The target is an oxidoreductase molybdopterin-binding domain-containing protein from Arcobacteraceae: MKKIFLVLIVSLSLFANENYKVSTQVEVSGLVLNKLKLNVEELEKLSYFKSGSTPVICMSGETKDNVESYEGVLLKDILDKAVVDITSKKDFNKIYIQVVASDGYDAIFSYNEVFNTKLGDNIIVFYKKNGEYLKDYQGKIALISIDDIRNGPRHIKWLEKIVVGKI

The starting design is an 83-residue, four-helix minibinder: SDREEMNKLLKYIAEESGFSEEKVYKAFYDFMQNLKKQGATLDDMMDAVEHHARKAAREAGTSYEEEGKLAEKFFYLLYKLNQ

A model of the two together, with the target as the first chain:
Amino acid sequence: MKKIFLVLIVSLSLFANENYKVSTQVEVSGLVLNKLKLNVEELEKLSYFKSGSTPVICMSGETKDNVESYEGVLLKDILDKAVVDITSKKDFNKIYIQVVASDGYDAIFSYNEVFNTKLGDNIIVFYKKNGEYLKDYQGKIALISIDDIRNGPRHIKWLEKIVVGKI
Amino acid sequence: SDREEMNKLLKYIAEESGFSEEKVYKAFYDFMQNLKKQGATLDDMMDAVEHHARKAAREAGTSYEEEGKLAEKFFYLLYKLNQ
Repeated sequence: MKKIFLVLIVSLSLFANENYKVSTQVEVSGLVLNKLKLNVEELEKLSYFKSGSTPVICMSGETKDNVESYEGVLLKDILDKAVVDITSKKDFNKIYIQVVASDGYDAIFSYNEVFNTKLGDNIIVFYKKNGEYLKDYQGKIALISIDDIRNGPRHIKWLEKIVVGKI
Repeated sequence: SDREEMNKLLKYIAEESGFSEEKVYKAFYDFMQNLKKQGATLDDMMDAVEHHARKAAREAGTSYEEEGKLAEKFFYLLYKLNQ
């Protein structure tokens, strides 16, 4: 018996009965000077980033549709507005950014990944995919780190929270 | 054939989940139909399946890379055969 299949079957059944929480805003909190709450309209006013074409390769190989664009705001630009608290002798090597979906799925980025590597140039909080606003079942707001070698793991649907922490 | 492969994956997923083939099929089918009614493209549905499979792998304390991908392949075949 593989527990992953049991959990997956239950999860799909709950989703099909619309037992999911749509995220309509992103809350930025933790080790920041300015906490933020950003809906799509507020993200659109913050800054604008549009990605280039992004390959999407499914396990089957039969659904090799490129995502032609993601549109949104770079994570670094959001964090620049929140102002990560590194001025109190905090070691930025130990700062992490936790990105959390409304169903609890999450990932982390290091401060250095966002601000001190080229990955940070393409970590996008997006509200449009292929020119169309995200629908409720996608979450109104999502996040992807486009330049990850495998970008599925840090693709956060229904993005609800960005939490700055320290190890 | 696609149907033979889909049926083989259905049997495997049912055996390993402890659910009947009918319950497994219904779970994936209802998920697909719910998303279709909301206007989801295949890409959107595959993104959703991946999300749920990765979350399930994490809760199970196991890797997504083998069994999660089998679930995605089963879903893709189910979609293809129900067009």

The site has two parts. The target's N-terminal helix offers hydrophobic side chains, including I4, F5, L8, I9, L12 and F15, and all four binder helices touch it. A more polar surface, including target D103, Y105, D106, K129, Y137 and K157, mainly meets binder helix 3.

Every structure and every effect on binding described here comes from computation, not from experiment. Each variant is made from the working design, the best one so far, and compared with it.

Compared with the starting design, is the S17W+L35Y variant predicted to bind better?

Result: No, predicted binding declines. In helix 1, W17 keeps the serine's contact with target F5 and reaches L8 and I9. In helix 2, Y35 holds target Y137 but loses F15. Binder Y12 and I13 also lose target F5, suggesting that the added bulk disturbs existing packing.

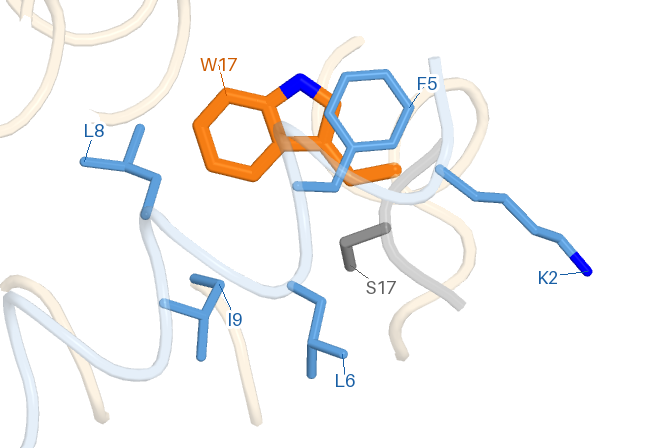
S17W is shown with target F5, L8 and I9 (old side chain gray, new one orange, target residues blue). The close-ups each come from a single predicted structure, whose polar contacts are dashed; the description keeps to bonds found in a majority of the models.

Does G18F+D44F+E67Y make this a better binder in the model?

Result: No, a worse one. Loop residue F18 gains a firmer contact with target M1, but F44 in helix 3 loses the salt bridge to target K129 and hydrogen bonds to Y137 and Q138. Y67 in helix 4 loses the bridge to target K2. Aromatic packing may not repay these polar losses.

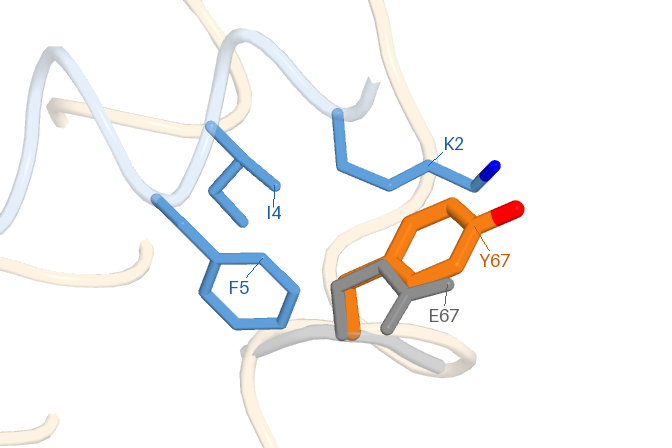
E67Y is shown with target K2, I4 and F5.

Is predicted binding gained or reduced with R58Q?

Result: Gained. In helix 3, both side chains rest against target Y105 and hydrogen-bond to the D106 backbone. Glutamine replaces the salt bridge to D106 with a neutral hydrogen bond, so a shorter polar group may fit this spot better. R58Q enters the working design.

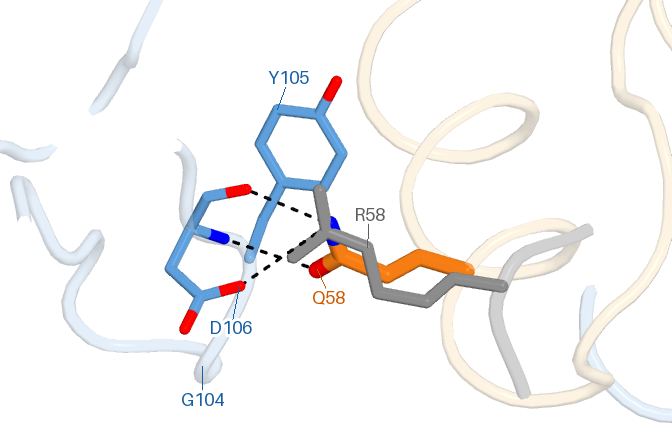
R58Q is shown with target G104, Y105 and D106.

What does D44E+E67D do to predicted affinity?

Result: Nothing meaningful; it holds steady. The longer E44 keeps its hydrogen bond to target Y137 but loses K129, which pairs with binder D47 instead. The shorter D67 retains the bridge to target K2. Charge pairing seems broadly preserved, and neither substitution is kept.

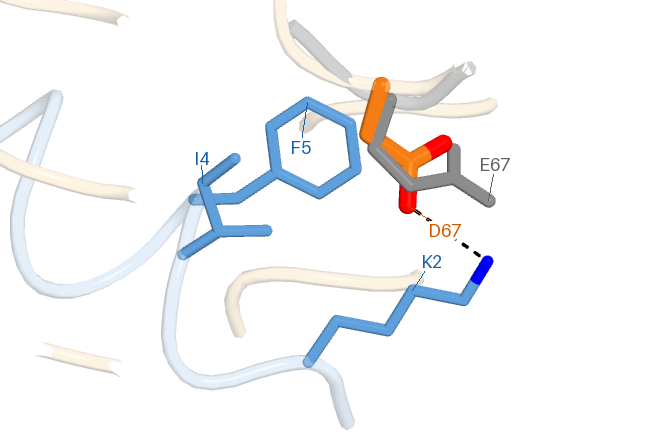
E67D is shown with target K2, I4 and F5.

Against the working design, does F19M+H52P improve modelled binding?

Result: No, it declines sharply. Loop residue M19 still touches target L6 and I9. H52 had hydrogen-bonded to target S11 and lain against L12, F15 and W158, whereas P52 meets only L8. Proline also lacks a backbone NH and may distort helix 3.

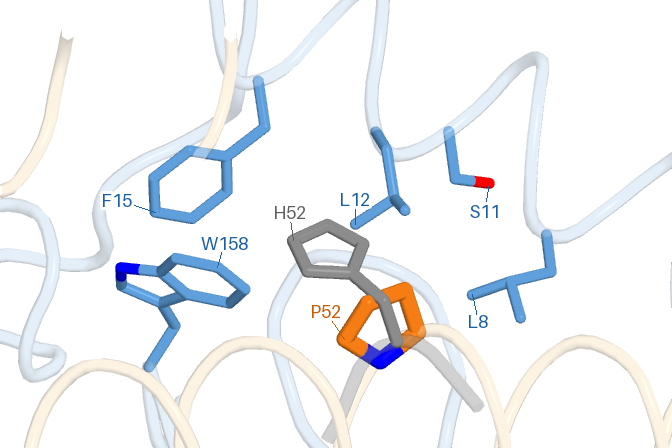
H52P is shown with target L8, S11, L12, F15 and W158.

Is D30N+N34A+Q58R expected to make a better binder?

Result: No, a worse one. In helix 2, position 30 still grazes target A16 and position 34 still sits against it. R58 restores the salt bridge to target D106. Undoing the earlier glutamine gain is a plausible cause, although three residues change together.

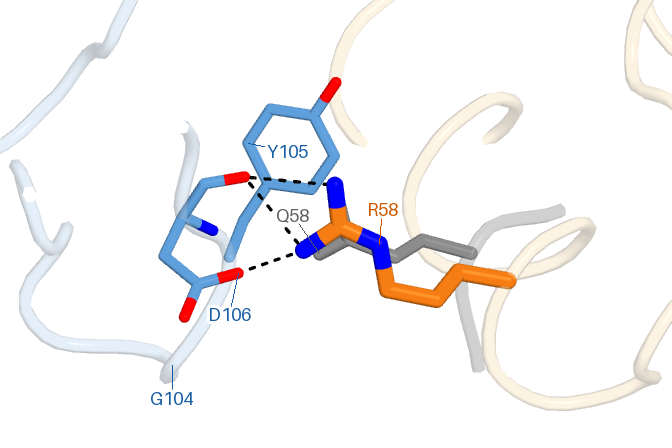
Q58R is shown with target G104, Y105 and D106.

Is computed binding gained or reduced with R54E?

Result: Greatly reduced. From helix 3, R54 lies across target Y105, G152 and P153, while E54 reaches only Y105. Losing that coverage probably matters, and a negative charge may also be unwelcome in the region of target D103 and D106.

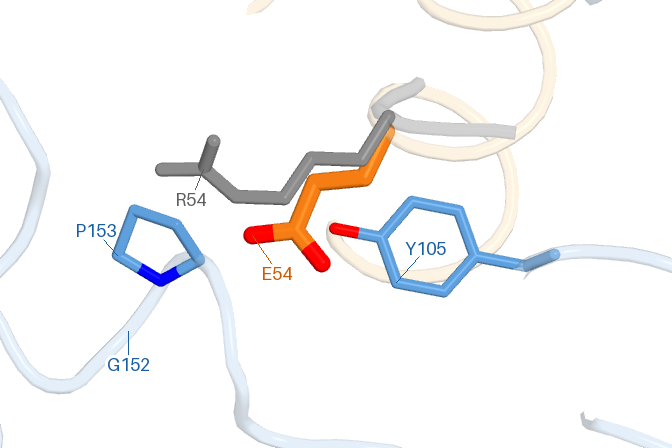
R54E is shown with target Y105, G152 and P153.

What does N34A alone do to modelled affinity?

Result: Nothing meaningful. Alanine only brushes target A16, where asparagine made fuller contact, so that contact appears to contribute little. This also makes N34A a less likely cause of the decline with D30N+N34A+Q58R. The working design keeps N34.

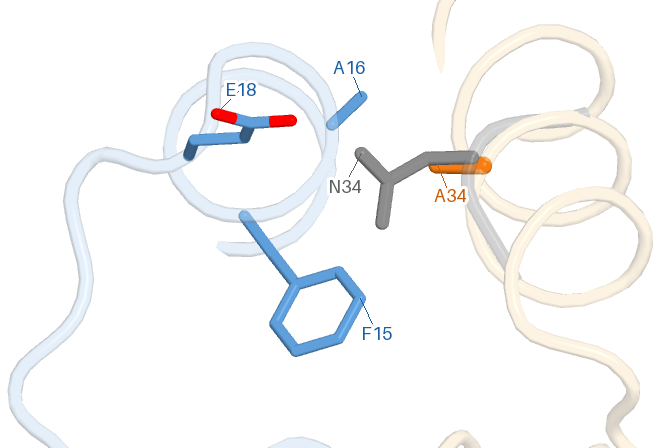
N34A is shown with target F15, A16 and E18.

Does K55Q+Q58E+E67D improve on the working design's predicted binding?

Result: No, it falls steeply. In helix 3, Q55 gains a hydrogen bond to target Y20 but loses G104 and Y105. E58 loses both hydrogen bonds to target D106, while D67 keeps the old contacts. Removing a positive charge and adding a negative one near target D103 and D106 probably causes repulsion.

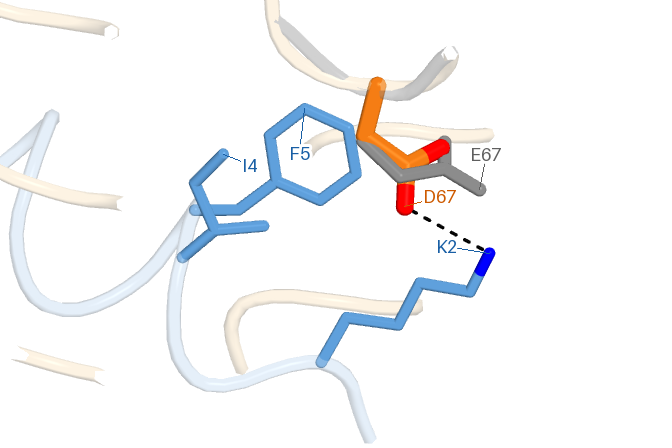
E67D is shown with target K2, I4 and F5, with the old binder laid onto the new pose.

Does E65I make a better binder, as modelled?

Result: No, it is about the same. Neither side chain at this loop position makes a lasting target contact. New contacts elsewhere, including binder K69 and E72 with target M59, bring no clear benefit, and E65 stays.

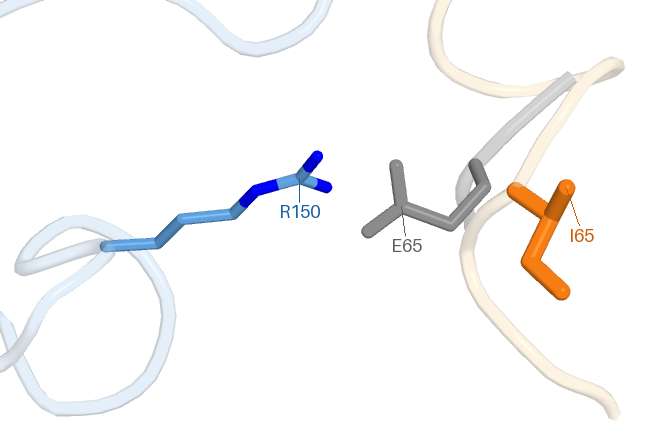
E65I is shown with target R150.

Is predicted binding gained or reduced with N34L?

Result: Neither; it is essentially unchanged. Leucine extends the contact from target A16 to F15 and E18. Since asparagine, alanine and leucine fare alike, position 34 looks tolerant, and touching more of the target does not necessarily help. N34L is not kept.

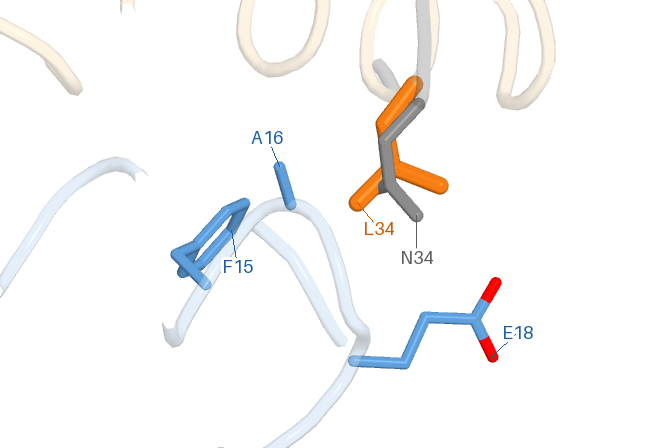
N34L is shown with target F15, A16 and E18.

What does G18W+E50T+A60D do to computed affinity?

Result: Lowers it greatly. W18 and T50 lose faint contacts with target M1 and G152, respectively. In helix 3, A60 touched target K3, and D60 also meets I4, while binder A57 and E59 lose target I4 and V7. A charge against this hydrophobic stretch may be costly, though its effect is not isolated.

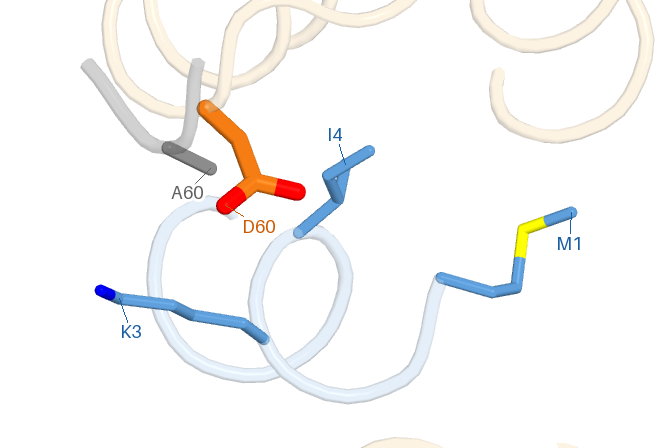
A60D is shown with target M1, K3 and I4.

Compared with the working design, is I13M+D44E+K73R predicted to bind better?

Result: No, binding is on a par. M13 in helix 1 covers target F5 as isoleucine did. E44 again keeps target Y137 and loses K129, and R73 in helix 4 gives up only a marginal contact with target M59. These conservative substitutions seem tolerated together, but are not adopted here.

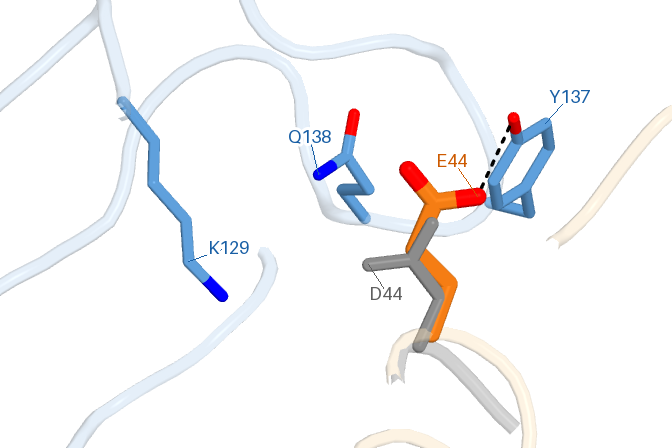
D44E is shown with target K129, Y137 and Q138.

Is D47Y+R54E+E67L expected to make a better binder?

Result: No, a far worse one. No reliable bound arrangement emerges, so the new contacts are unknown. The variant removes the acids that paired with target K157 and K2, and includes R54E, which is already very damaging alone.

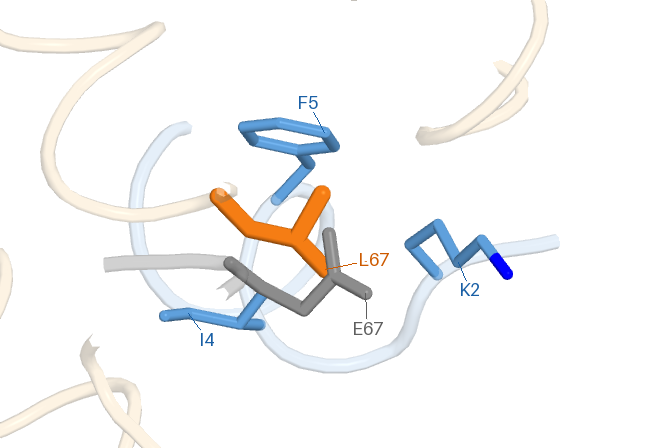
E67L is shown with target K2, I4 and F5.

Is modelled binding gained or reduced with F28Y+A48R+K73M?

Result: Greatly reduced. The binder cannot be placed with confidence, so any explanation is tentative. F28 in helix 2 lay against target I9 and L12, where a hydroxyl may fit poorly. A48 and K73 only grazed target K157 and M59, respectively, and arginine at 48 could crowd or repel that lysine.

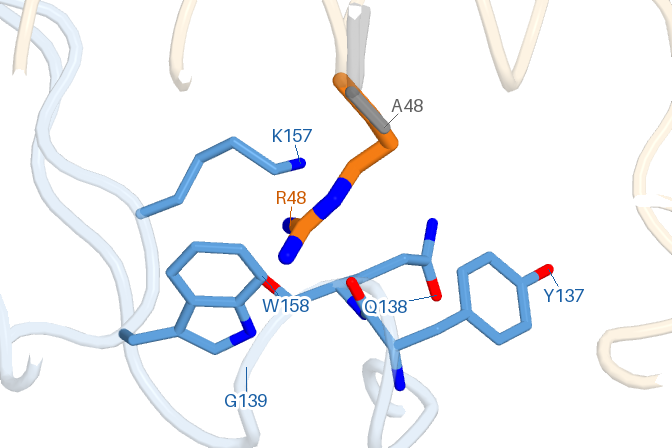
A48R is shown with target Y137, Q138 and K157, with the variant laid onto the earlier design's pose.

What does A48I+E67D do to predicted affinity?

Result: Raises it. In helix 3, I48 reaches target F15 and Y137, apparently filling space that alanine left open. D67 keeps its salt bridge to target K2, which also gains a hydrogen bond from binder Y12. The new hydrophobic packing is a plausible explanation, but neither substitution is tested alone. Both enter the working design.

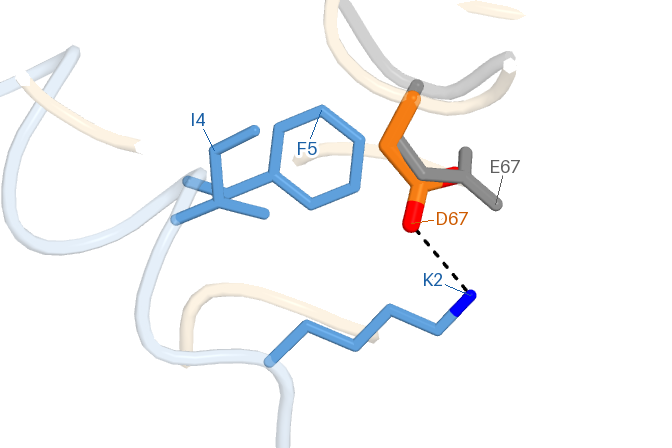
E67D is shown with target K2, I4 and F5.

Against this working design, does I13M+V49F+R54F improve computed binding?

Result: Yes, it improves. M13 stays on target F5. In helix 3, V49 had no lasting target contact, whereas F49 meets target L8 and L12. F54 keeps arginine's contacts with target Y105, G152 and P153 and adds M59, suggesting that coverage matters more here than positive charge. The contributions cannot be separated, and all three substitutions are kept.

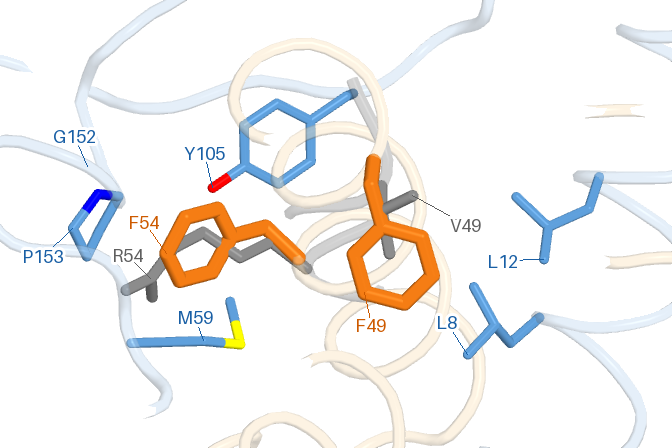
R54F and V49F are shown with target L8, L12, M59, Y105, G152 and P153.

Does Q38Y+K55E+A56K make a better binder in the model?

Result: No, a far worse one. The complex is too uncertain to show new contacts. Previously, Q38 touched target Y137, K55 touched target D103 and Y105, and A56 sat against target V7 and L8. E55 may repel the aspartate, and K56 may force a long, charged side chain into a snug hydrophobic spot.

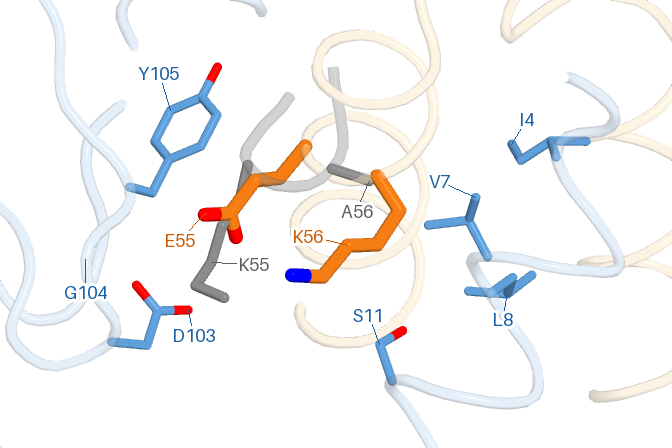
A56K and K55E are shown with target V7, L8, D103 and Y105.

The best design carries I13M+A48I+V49F+R54F+R58Q+E67D and is predicted to bind far better than the start, with a confidently modelled interface: SDREEMNKLLKYMAEESGFSEEKVYKAFYDFMQNLKKQGATLDDMMDIFEHHAFKAAQEAGTSYEEDGKLAEKFFYLLYKLNQ

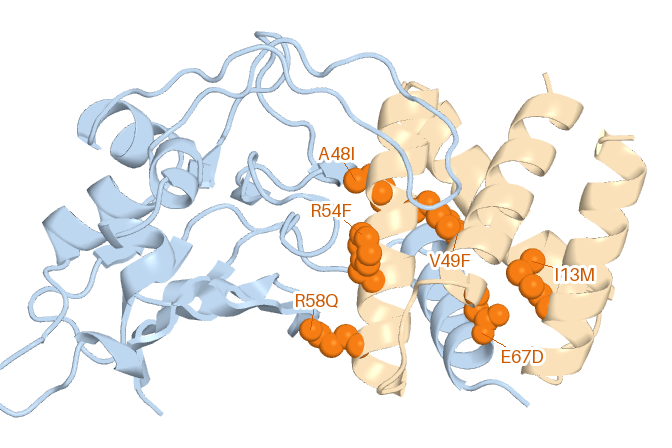
The final complex is shown with the target pale blue, the binder pale orange and side chains that differ from the start as orange spheres.

The predictions favor hydrophobic coverage of the target's N-terminal helix. Binder M13, F19, F28, F31, L35, I48 and F49 supply it, with small alanines at 56, 57 and 60 and a hydrogen bond from H52 to target S11. On the polar surface, they favor a broad side chain such as phenylalanine at 54, spanning target Y105, G152 and P153, and neutral glutamine at 58 against target D106. Acids at binder 44, 47 and 67 pair with target K129, K157 and K2, while positions 34 and 65 tolerate the changes tried.

The predictions argue against acids at binder 54, 55 and 58, charges at 48, 56 and 60, proline within helix 3, and trading salt bridges for hydrophobic bulk. Of these warnings, only the one at 54 rests on a single substitution; the others are inferred from combined changes.